The surface this binder covers runs from a helical patch of the target across a pair of strands and out along the loop that joins them. The target is a transcription regulator PadR N-terminal domain-containing protein, and the binder is a three-helix miniprotein of 74 residues. All the structures are modeled, so every effect on binding is a prediction and none is a measurement.

Target sequence: MATDRRASWLKGVLDLLVLSCLTEGESYGYAIAHTLDAAGLGHIKGGTLYPVLNRLEEAGLVRAEFRAAERGPGRRYYRLTDEGRATLRHQSAQWETFQDSVRRVLTTPGGER

Starting binder: MTEAERQRAIARGERLLRRQVRVLRDGGGLSEEEKKKRAESLYRQILLAIADLDFDDRAAMMRKTKRRAREAAA

Computed backbone of the complex, before any changes:
């Protein structure tokens, strides 16, 4: 029986992906979720995404600001801090190395006995 | 999530969103800072109430609330 493994794999990298969504400017939760879905990473619920944003804020990697629209509901906007930008750069490099290692194992013919 | 649970979450989220808009627009006697603080507190309650809804449902709730607020101001 086939299962969708994306949610399981995403747990290990979601923090990094959320930071990456903020590189070109501030954003908010729905826009971040939409970006990740458009990239083929699946639907991410608020119950999964907002704890990540809270954790990143607590760690000082993002800063949040609530903005009220003149004629509508408000929402929290998130942006990278300087430490968040540095963390994103460092962890992106680490992920590239990890990803290469995984790819090498997956493309090794036959495997070892 | 059952459809009944989904509808209850939507109804609760919409009530909280309407309250937030009223505070921002009609919070008589409150400074702008006090209005923003109360609106942010309501926002946190909204996120809890709708934590399990799809983002499409949330987007529809936000659009509906924004439309109603604009119509009320016209």
């Amino acid at each position: 029986m086939a299962t969708d493994r994306r949610a399981s794999w995403l747990k290990g990298v979601l923090d990094l992906l959320v930071l990456s969504c903020l590189t070109e400017g501030e954003s908010y939760g729905y826009a971040i979720a939409h970006t990740l879905d458009a990239a083929g990473l699946g639907h991410i619920k608020g119950g999964t995404l907002y704890p990540v944003l809270n954790r990143l804020e607590e760690a000082g990697l993002v800063r949040a600001e609530f903005r009220a629209a003149e004629r509508g509901p408000g929402r929290r906007y998130y942006r990278l801090t300087d430490e968040g930008r540095a963390t994103l750069r460092h962890q992106s490099a680490q992920w590239e190395t990890f990803q290469d290692s995984v790819r090498r194992v997956l493309t090794t013919p036959g495997g070892e006995r | 999530m059952t459809e009944a649970e989904r509808q209850r979450a939507i109804a609760r989220g919409e009530r909280l969103l309407r309250r937030q808009v009223r505070v921002l627009r009609d919070g008589g006697g409150l400074s702008e800072e006090e209005k923003k603080k109360r609106a942010e507190s309501l926002y946190r309650q909204i996120l809890l109430a709708i934590a399990d809804l799809d983002f499409d449902d949330r987007a529809a709730m936000m659009r509906k609330t924004k439309r109603r607020a604009r119509e009320a101001a016209a």

Replacements are always in the binder, and each design is built on and compared with the incumbent, the best design so far.

Predicted affinity after E40Q stands far below that of the incumbent, our starting sequence. E40, on the binder's second helix, lies against the target's F66 and forms a salt bridge with its R76. Glutamine keeps the shape but removes the charge, and the complex no longer models reliably, so the ion pair probably matters.

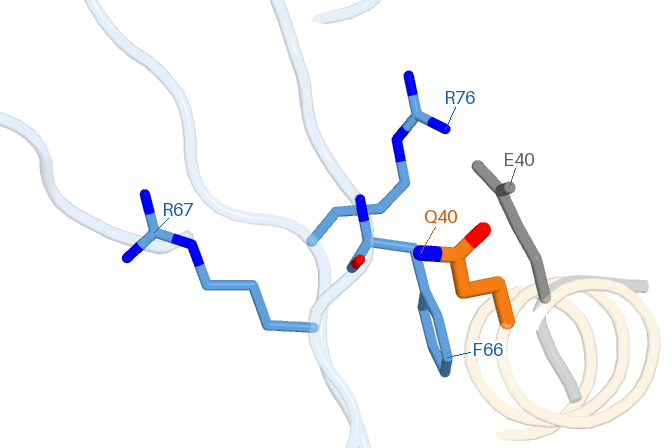
E40Q overlaid on the earlier pose near target F66, R67 and R76, with the old side chain gray, the new one orange and target residues blue. The close-ups each come from a single predicted structure, whose polar contacts are dashed; only those that persist from model to model count as bonds in the text.

M62N leaves a weaker predicted binder. From the third helix, M62 rests on P73 in the target's loop. Asparagine is shorter and polar, presumably a poor partner for a proline ring, though the new pose is too uncertain to show this.

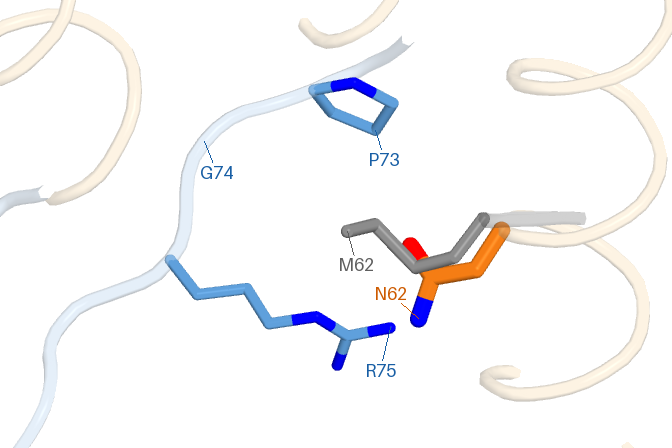
M62N beside target P73, G74 and R75.

In the modeled complex, the Y43K variant binds far less favorably than the incumbent. Y43, on the second helix, sits among the target's F66, R75 and R76. With lysine there is no dependable pose, plausibly because a broad ring has given way to a positive charge beside arginines.

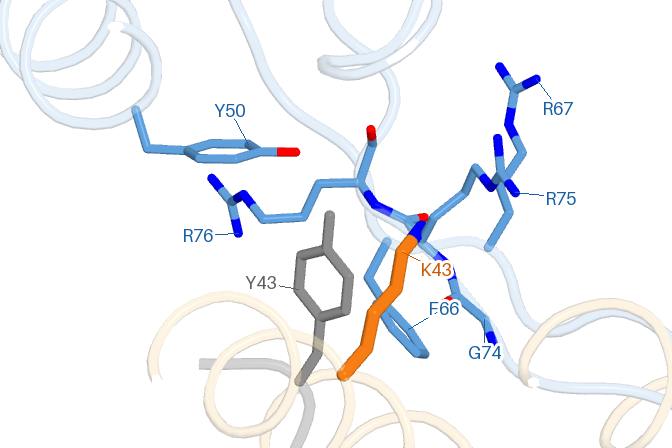
Y43K overlaid on the earlier pose near target F66, R75 and R76.

Applied together, A39F and A73E are predicted to disfavor binding strongly. A39 on the second helix tucks against the target's F66, while A73 at the end of the third only grazes the target's R71. The variant finds no clear placement, and this design alone cannot say which replacement is responsible.

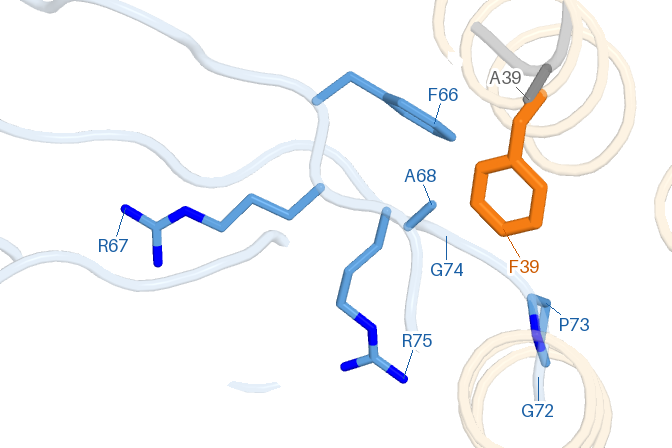
A39F overlaid on the earlier pose near target F66, R67 and A68.

Computed affinity after R58F stands far above that of the incumbent, and this design takes its place. R58, on the third helix, lies on the target's Y50 and hydrogen-bonds to it, whereas phenylalanine settles against the target's Y30. Elsewhere, binder Y43 picks up target G74, and binder D54 forms a salt bridge with target K45. I suspect the ring suits this tyrosine-lined patch and helps seat its neighbors, outweighing the lost hydrogen bond.

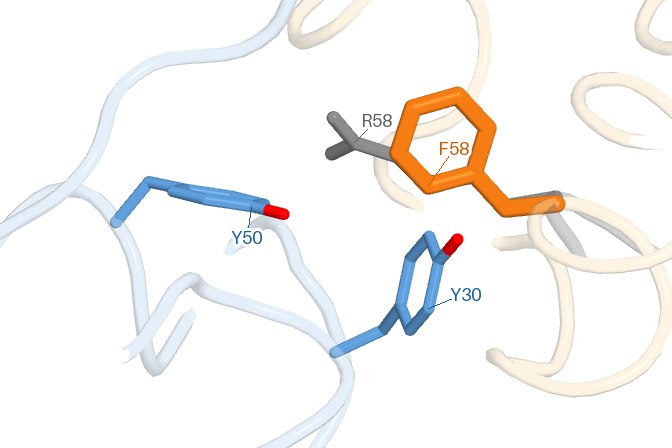
R58F with target Y30 and Y50.

L53V with K66W leaves a much weaker predicted binder. L53, in the loop before the third helix, just brushes the target's K45, and K66 on that helix skims the target's R71, G72 and P73. The variant has no trustworthy pose, and such light contacts do not explain the loss.

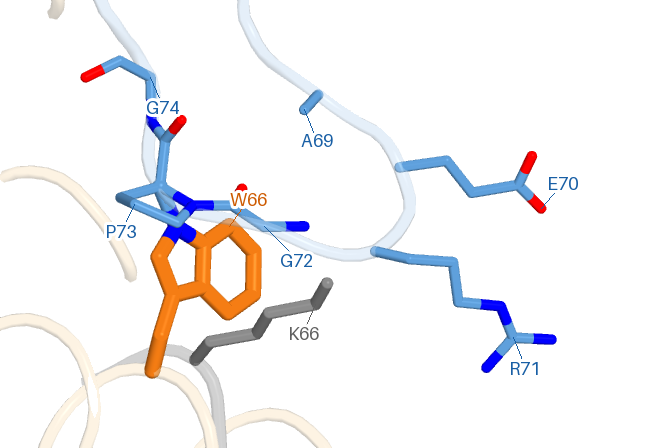
K66W beside target R71, G72 and P73.

In simulation, the variant combining Y43K and F58T binds far less favorably than the incumbent. It removes the ring lying against the target's strands and the ring on the target's Y30, and its placement becomes uncertain. Y43K was already very damaging alone, so we learn little about threonine at 58.

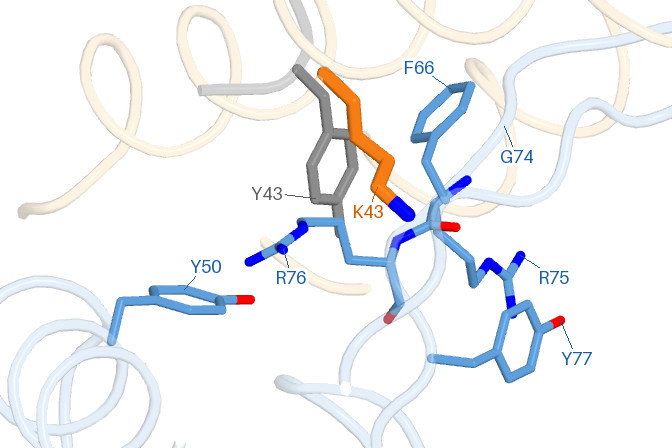
Y43K overlaid on the earlier pose near target F66, G74, R75 and R76.

Applied to the incumbent, Q20M with M62D strongly disfavors predicted binding. Q20, on the first helix, hydrogen-bonds to the backbone of target G74, and M62 now contacts target P73 and R75. Methionine cannot make a comparable hydrogen bond, and aspartate offers little nonpolar surface. Either might account for the poorly defined complex.

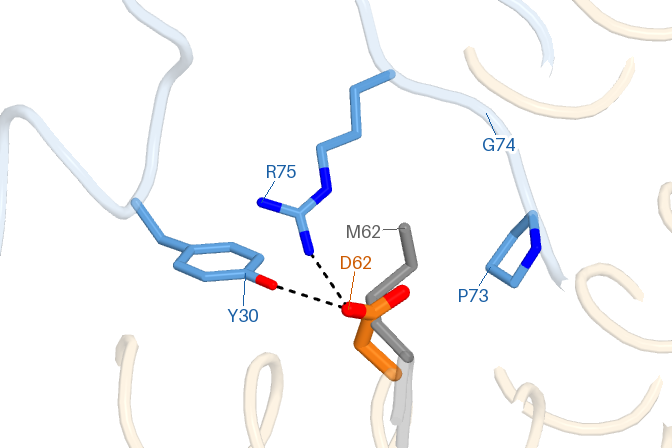
M62D near target Y30, P73, G74 and R75.

Modeled affinity after R70P stands below that of the incumbent. R70, late in the third helix, leans on the target's R71, while proline holds no consistent contact. The distant salt bridge from binder K36 to target E65 also disappears. Proline may distort the helix end enough to shift the fit.

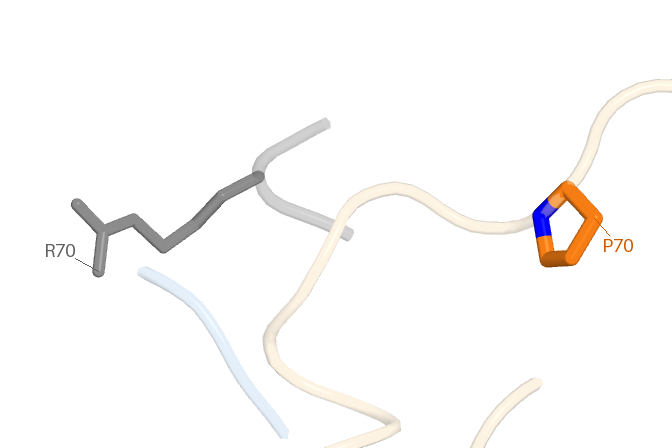
R70P with the old binder overlaid on the new pose and no target residue close enough to draw.

A39F on its own leaves a much weaker predicted binder, with no reliable pose. Alanine fits closely against the target's F66, and there is probably no room for another ring. This replacement would suffice to explain the earlier loss alongside A73E.

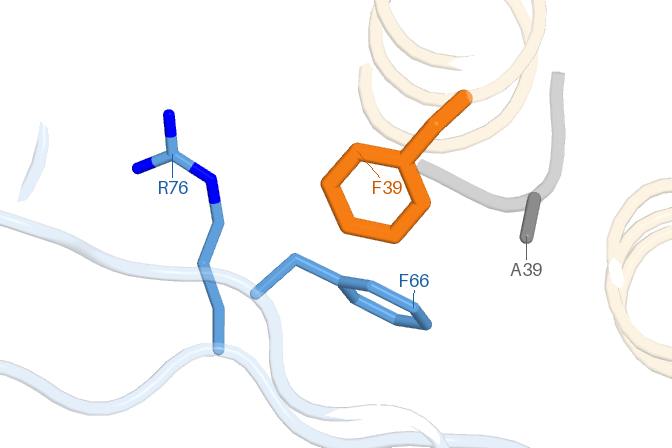
A39F beside target F66 and R76.

In the computed complex, the F55D variant binds less favorably than the incumbent. F55, at the start of the third helix, nestles among the target's Y30, A33, I44, K45, G46, L49 and Y50. Of these, aspartate keeps only Y30 and A33. It hydrogen-bonds to target H43 but comes close to the like-charged target D37, and binder D54 trades its salt bridge with K45 for contact with H43. A largely nonpolar pocket seems to be left underfilled.

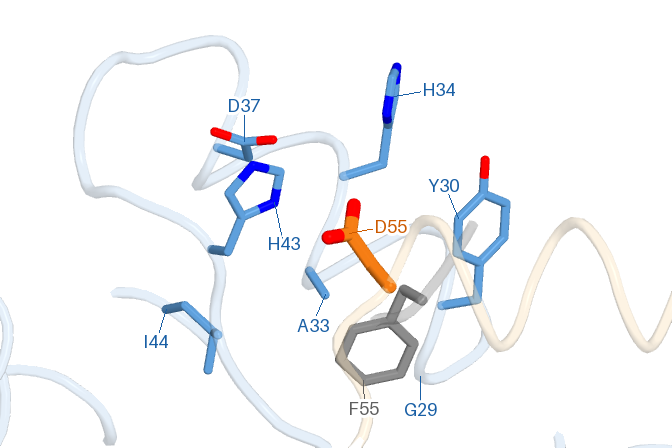
F55D among target Y30, A33, D37, H43 and I44.

Applied to the incumbent, D54W is expected to disfavor binding strongly. Tryptophan at this loop position cannot pair with the target's K45 as aspartate does, and it adds considerable bulk. With the pose unresolved, I cannot separate those effects.

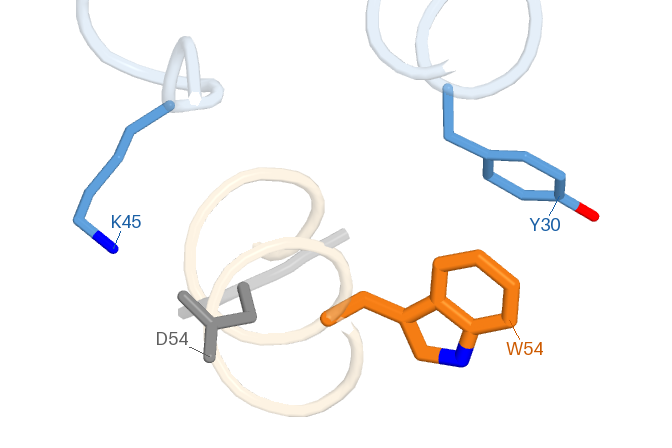
D54W overlaid on the earlier pose near target Y30 and K45.

Predicted affinity after A39D and E40V stands far below that of the incumbent. The pair puts a charge against the target's F66 and removes the acid that engages its R76. No convincing pose emerges, and either replacement could be the cause.

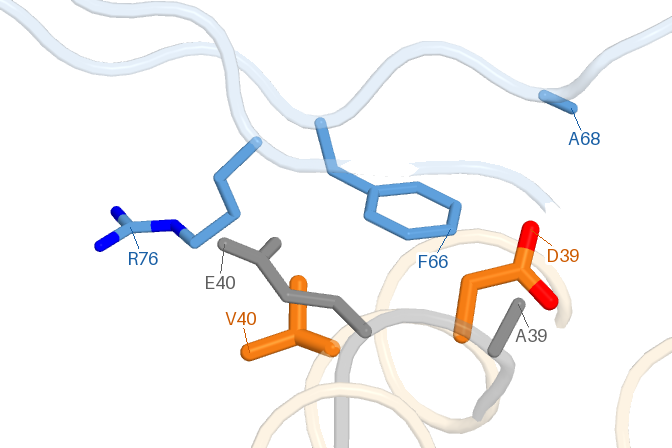
A39D and E40V overlaid on the earlier pose near target F66, A68 and R76.

A69P leaves a weaker binder in the model. A69, on the third helix, lightly touches the target's R71 and G72, and proline keeps no stable contact. Binder R68 approaches the like-charged target R71, while binder K36 loses its salt bridge to target E65 and binder Y43 leaves target G74. As at position 70, I suspect a disturbed helix.

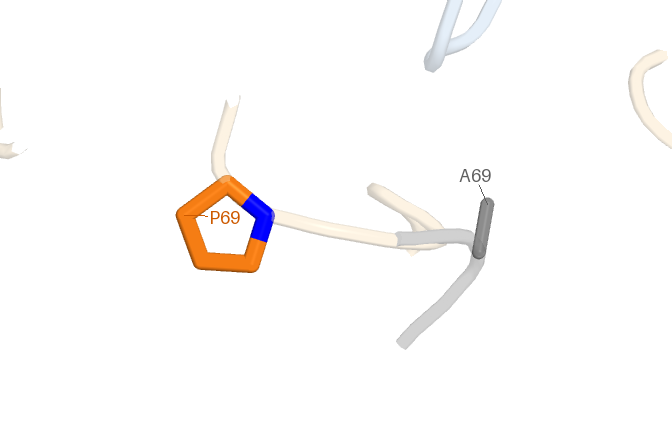
A69P with the old binder overlaid on the new pose and no target residue close enough to draw.

In simulation, the Q20P variant binds far less favorably than the incumbent and cannot be placed with confidence. Proline gives up the hydrogen bond to the backbone of target G74 and may also kink the first helix.

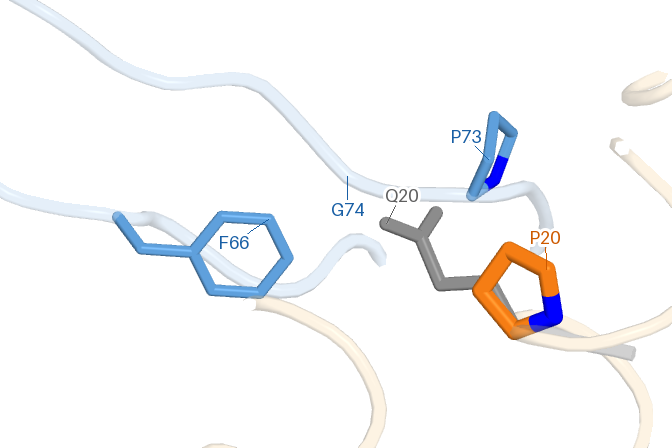
Q20P near target F66, P73 and G74.

Applied to the incumbent, A39Q disfavors predicted binding. Glutamine still contacts the target's F66, but binder K36 and E40 both lose their packing on that ring, and K36 loses its salt bridge to target E65. The longer side chain apparently props the helix away from the strand, in keeping with the crowding inferred for phenylalanine.

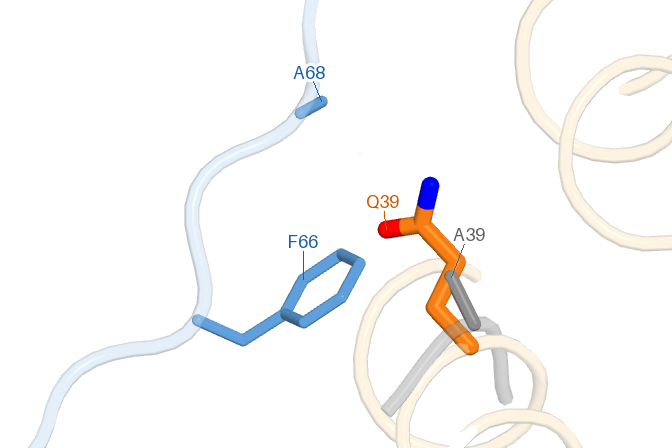
A39Q beside target F66 and A68.

Computed affinity after F55M stands above that of the incumbent, so this replacement joins R58F. Methionine keeps most of the pocket contacts, reaches the target's G29, and makes a backbone hydrogen bond with the target's I44. Binder L53 gains another with target G46, and binder D56 hydrogen-bonds to target H43, though it also nears target D37. Unlike aspartate, methionine remains nonpolar, and its flexibility may let the backbones close up more than a rigid ring allows.

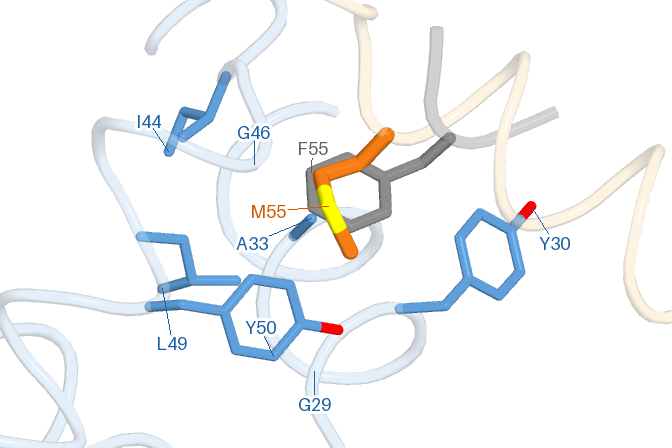
F55M among target G29, Y30, A33, I44, L49 and Y50.

K66D with A69D leaves a stronger predicted binder, and both are kept. The original third-helix residues only skim the target's loop. Now D66 rests on the target's G72, while D69 contacts G72, hydrogen-bonds to its backbone and forms a salt bridge with the target's R71. Binder M55 adds contact with target G46, although binder V21 leaves G72 and binder R25 approaches the like-charged R71. Acids plausibly suit this arginine-bearing loop, but neither replacement is tested alone.

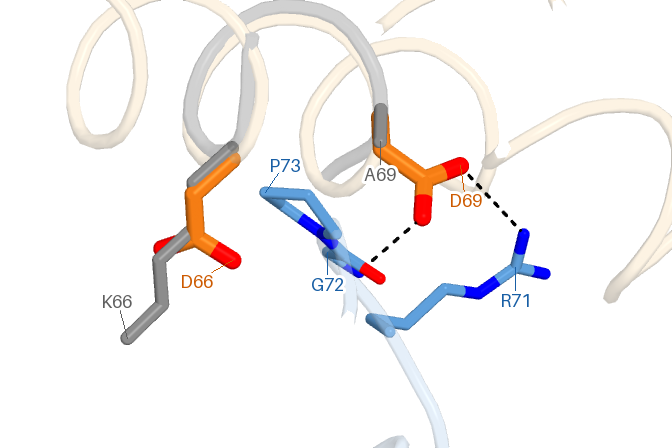
K66D and A69D beside target R71, G72 and P73.

That design is the best overall. It carries F55M, R58F, K66D and A69D, has a confidently modeled interface, and is predicted to bind far better than the starting sequence.

Final binder: MTEAERQRAIARGERLLRRQVRVLRDGGGLSEEEKKKRAESLYRQILLAIADLDMDDFAAMMRKTDRRDREAAA

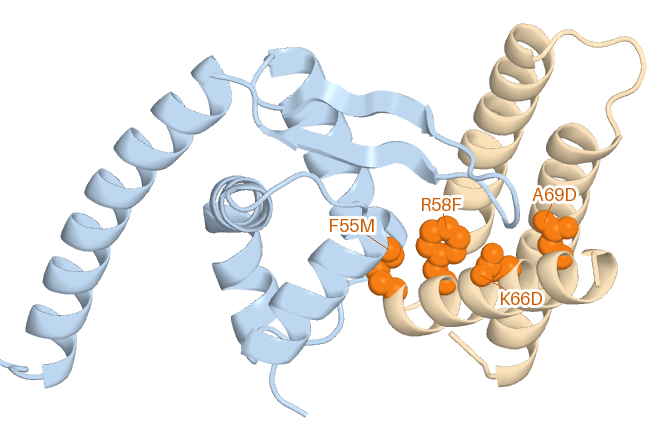
The final complex, with the target pale blue, the binder pale orange and the side chains that differ from the start as orange spheres.

On the target's helical patch, the predictions favor a nonpolar side chain at binder position 55, with methionine preferred to phenylalanine, along with a phenylalanine at 58 against target Y30 and an aspartate at 54 facing target K45. Along the strands, they favor a small residue at binder 39 against target F66, an acid at 40 for target R76, and the tyrosine at 43. At the target's loop, they favor the binder's Q20 reaching the G74 backbone, its M62 covering P73, and its aspartates at 66 and 69, taken as a pair, beside R71 and G72. They disfavor bulk at binder 39 or 54, loss of the charge at 40, lysine at 43, short polar side chains at 55 or 62, and proline in the helices that meet the loop.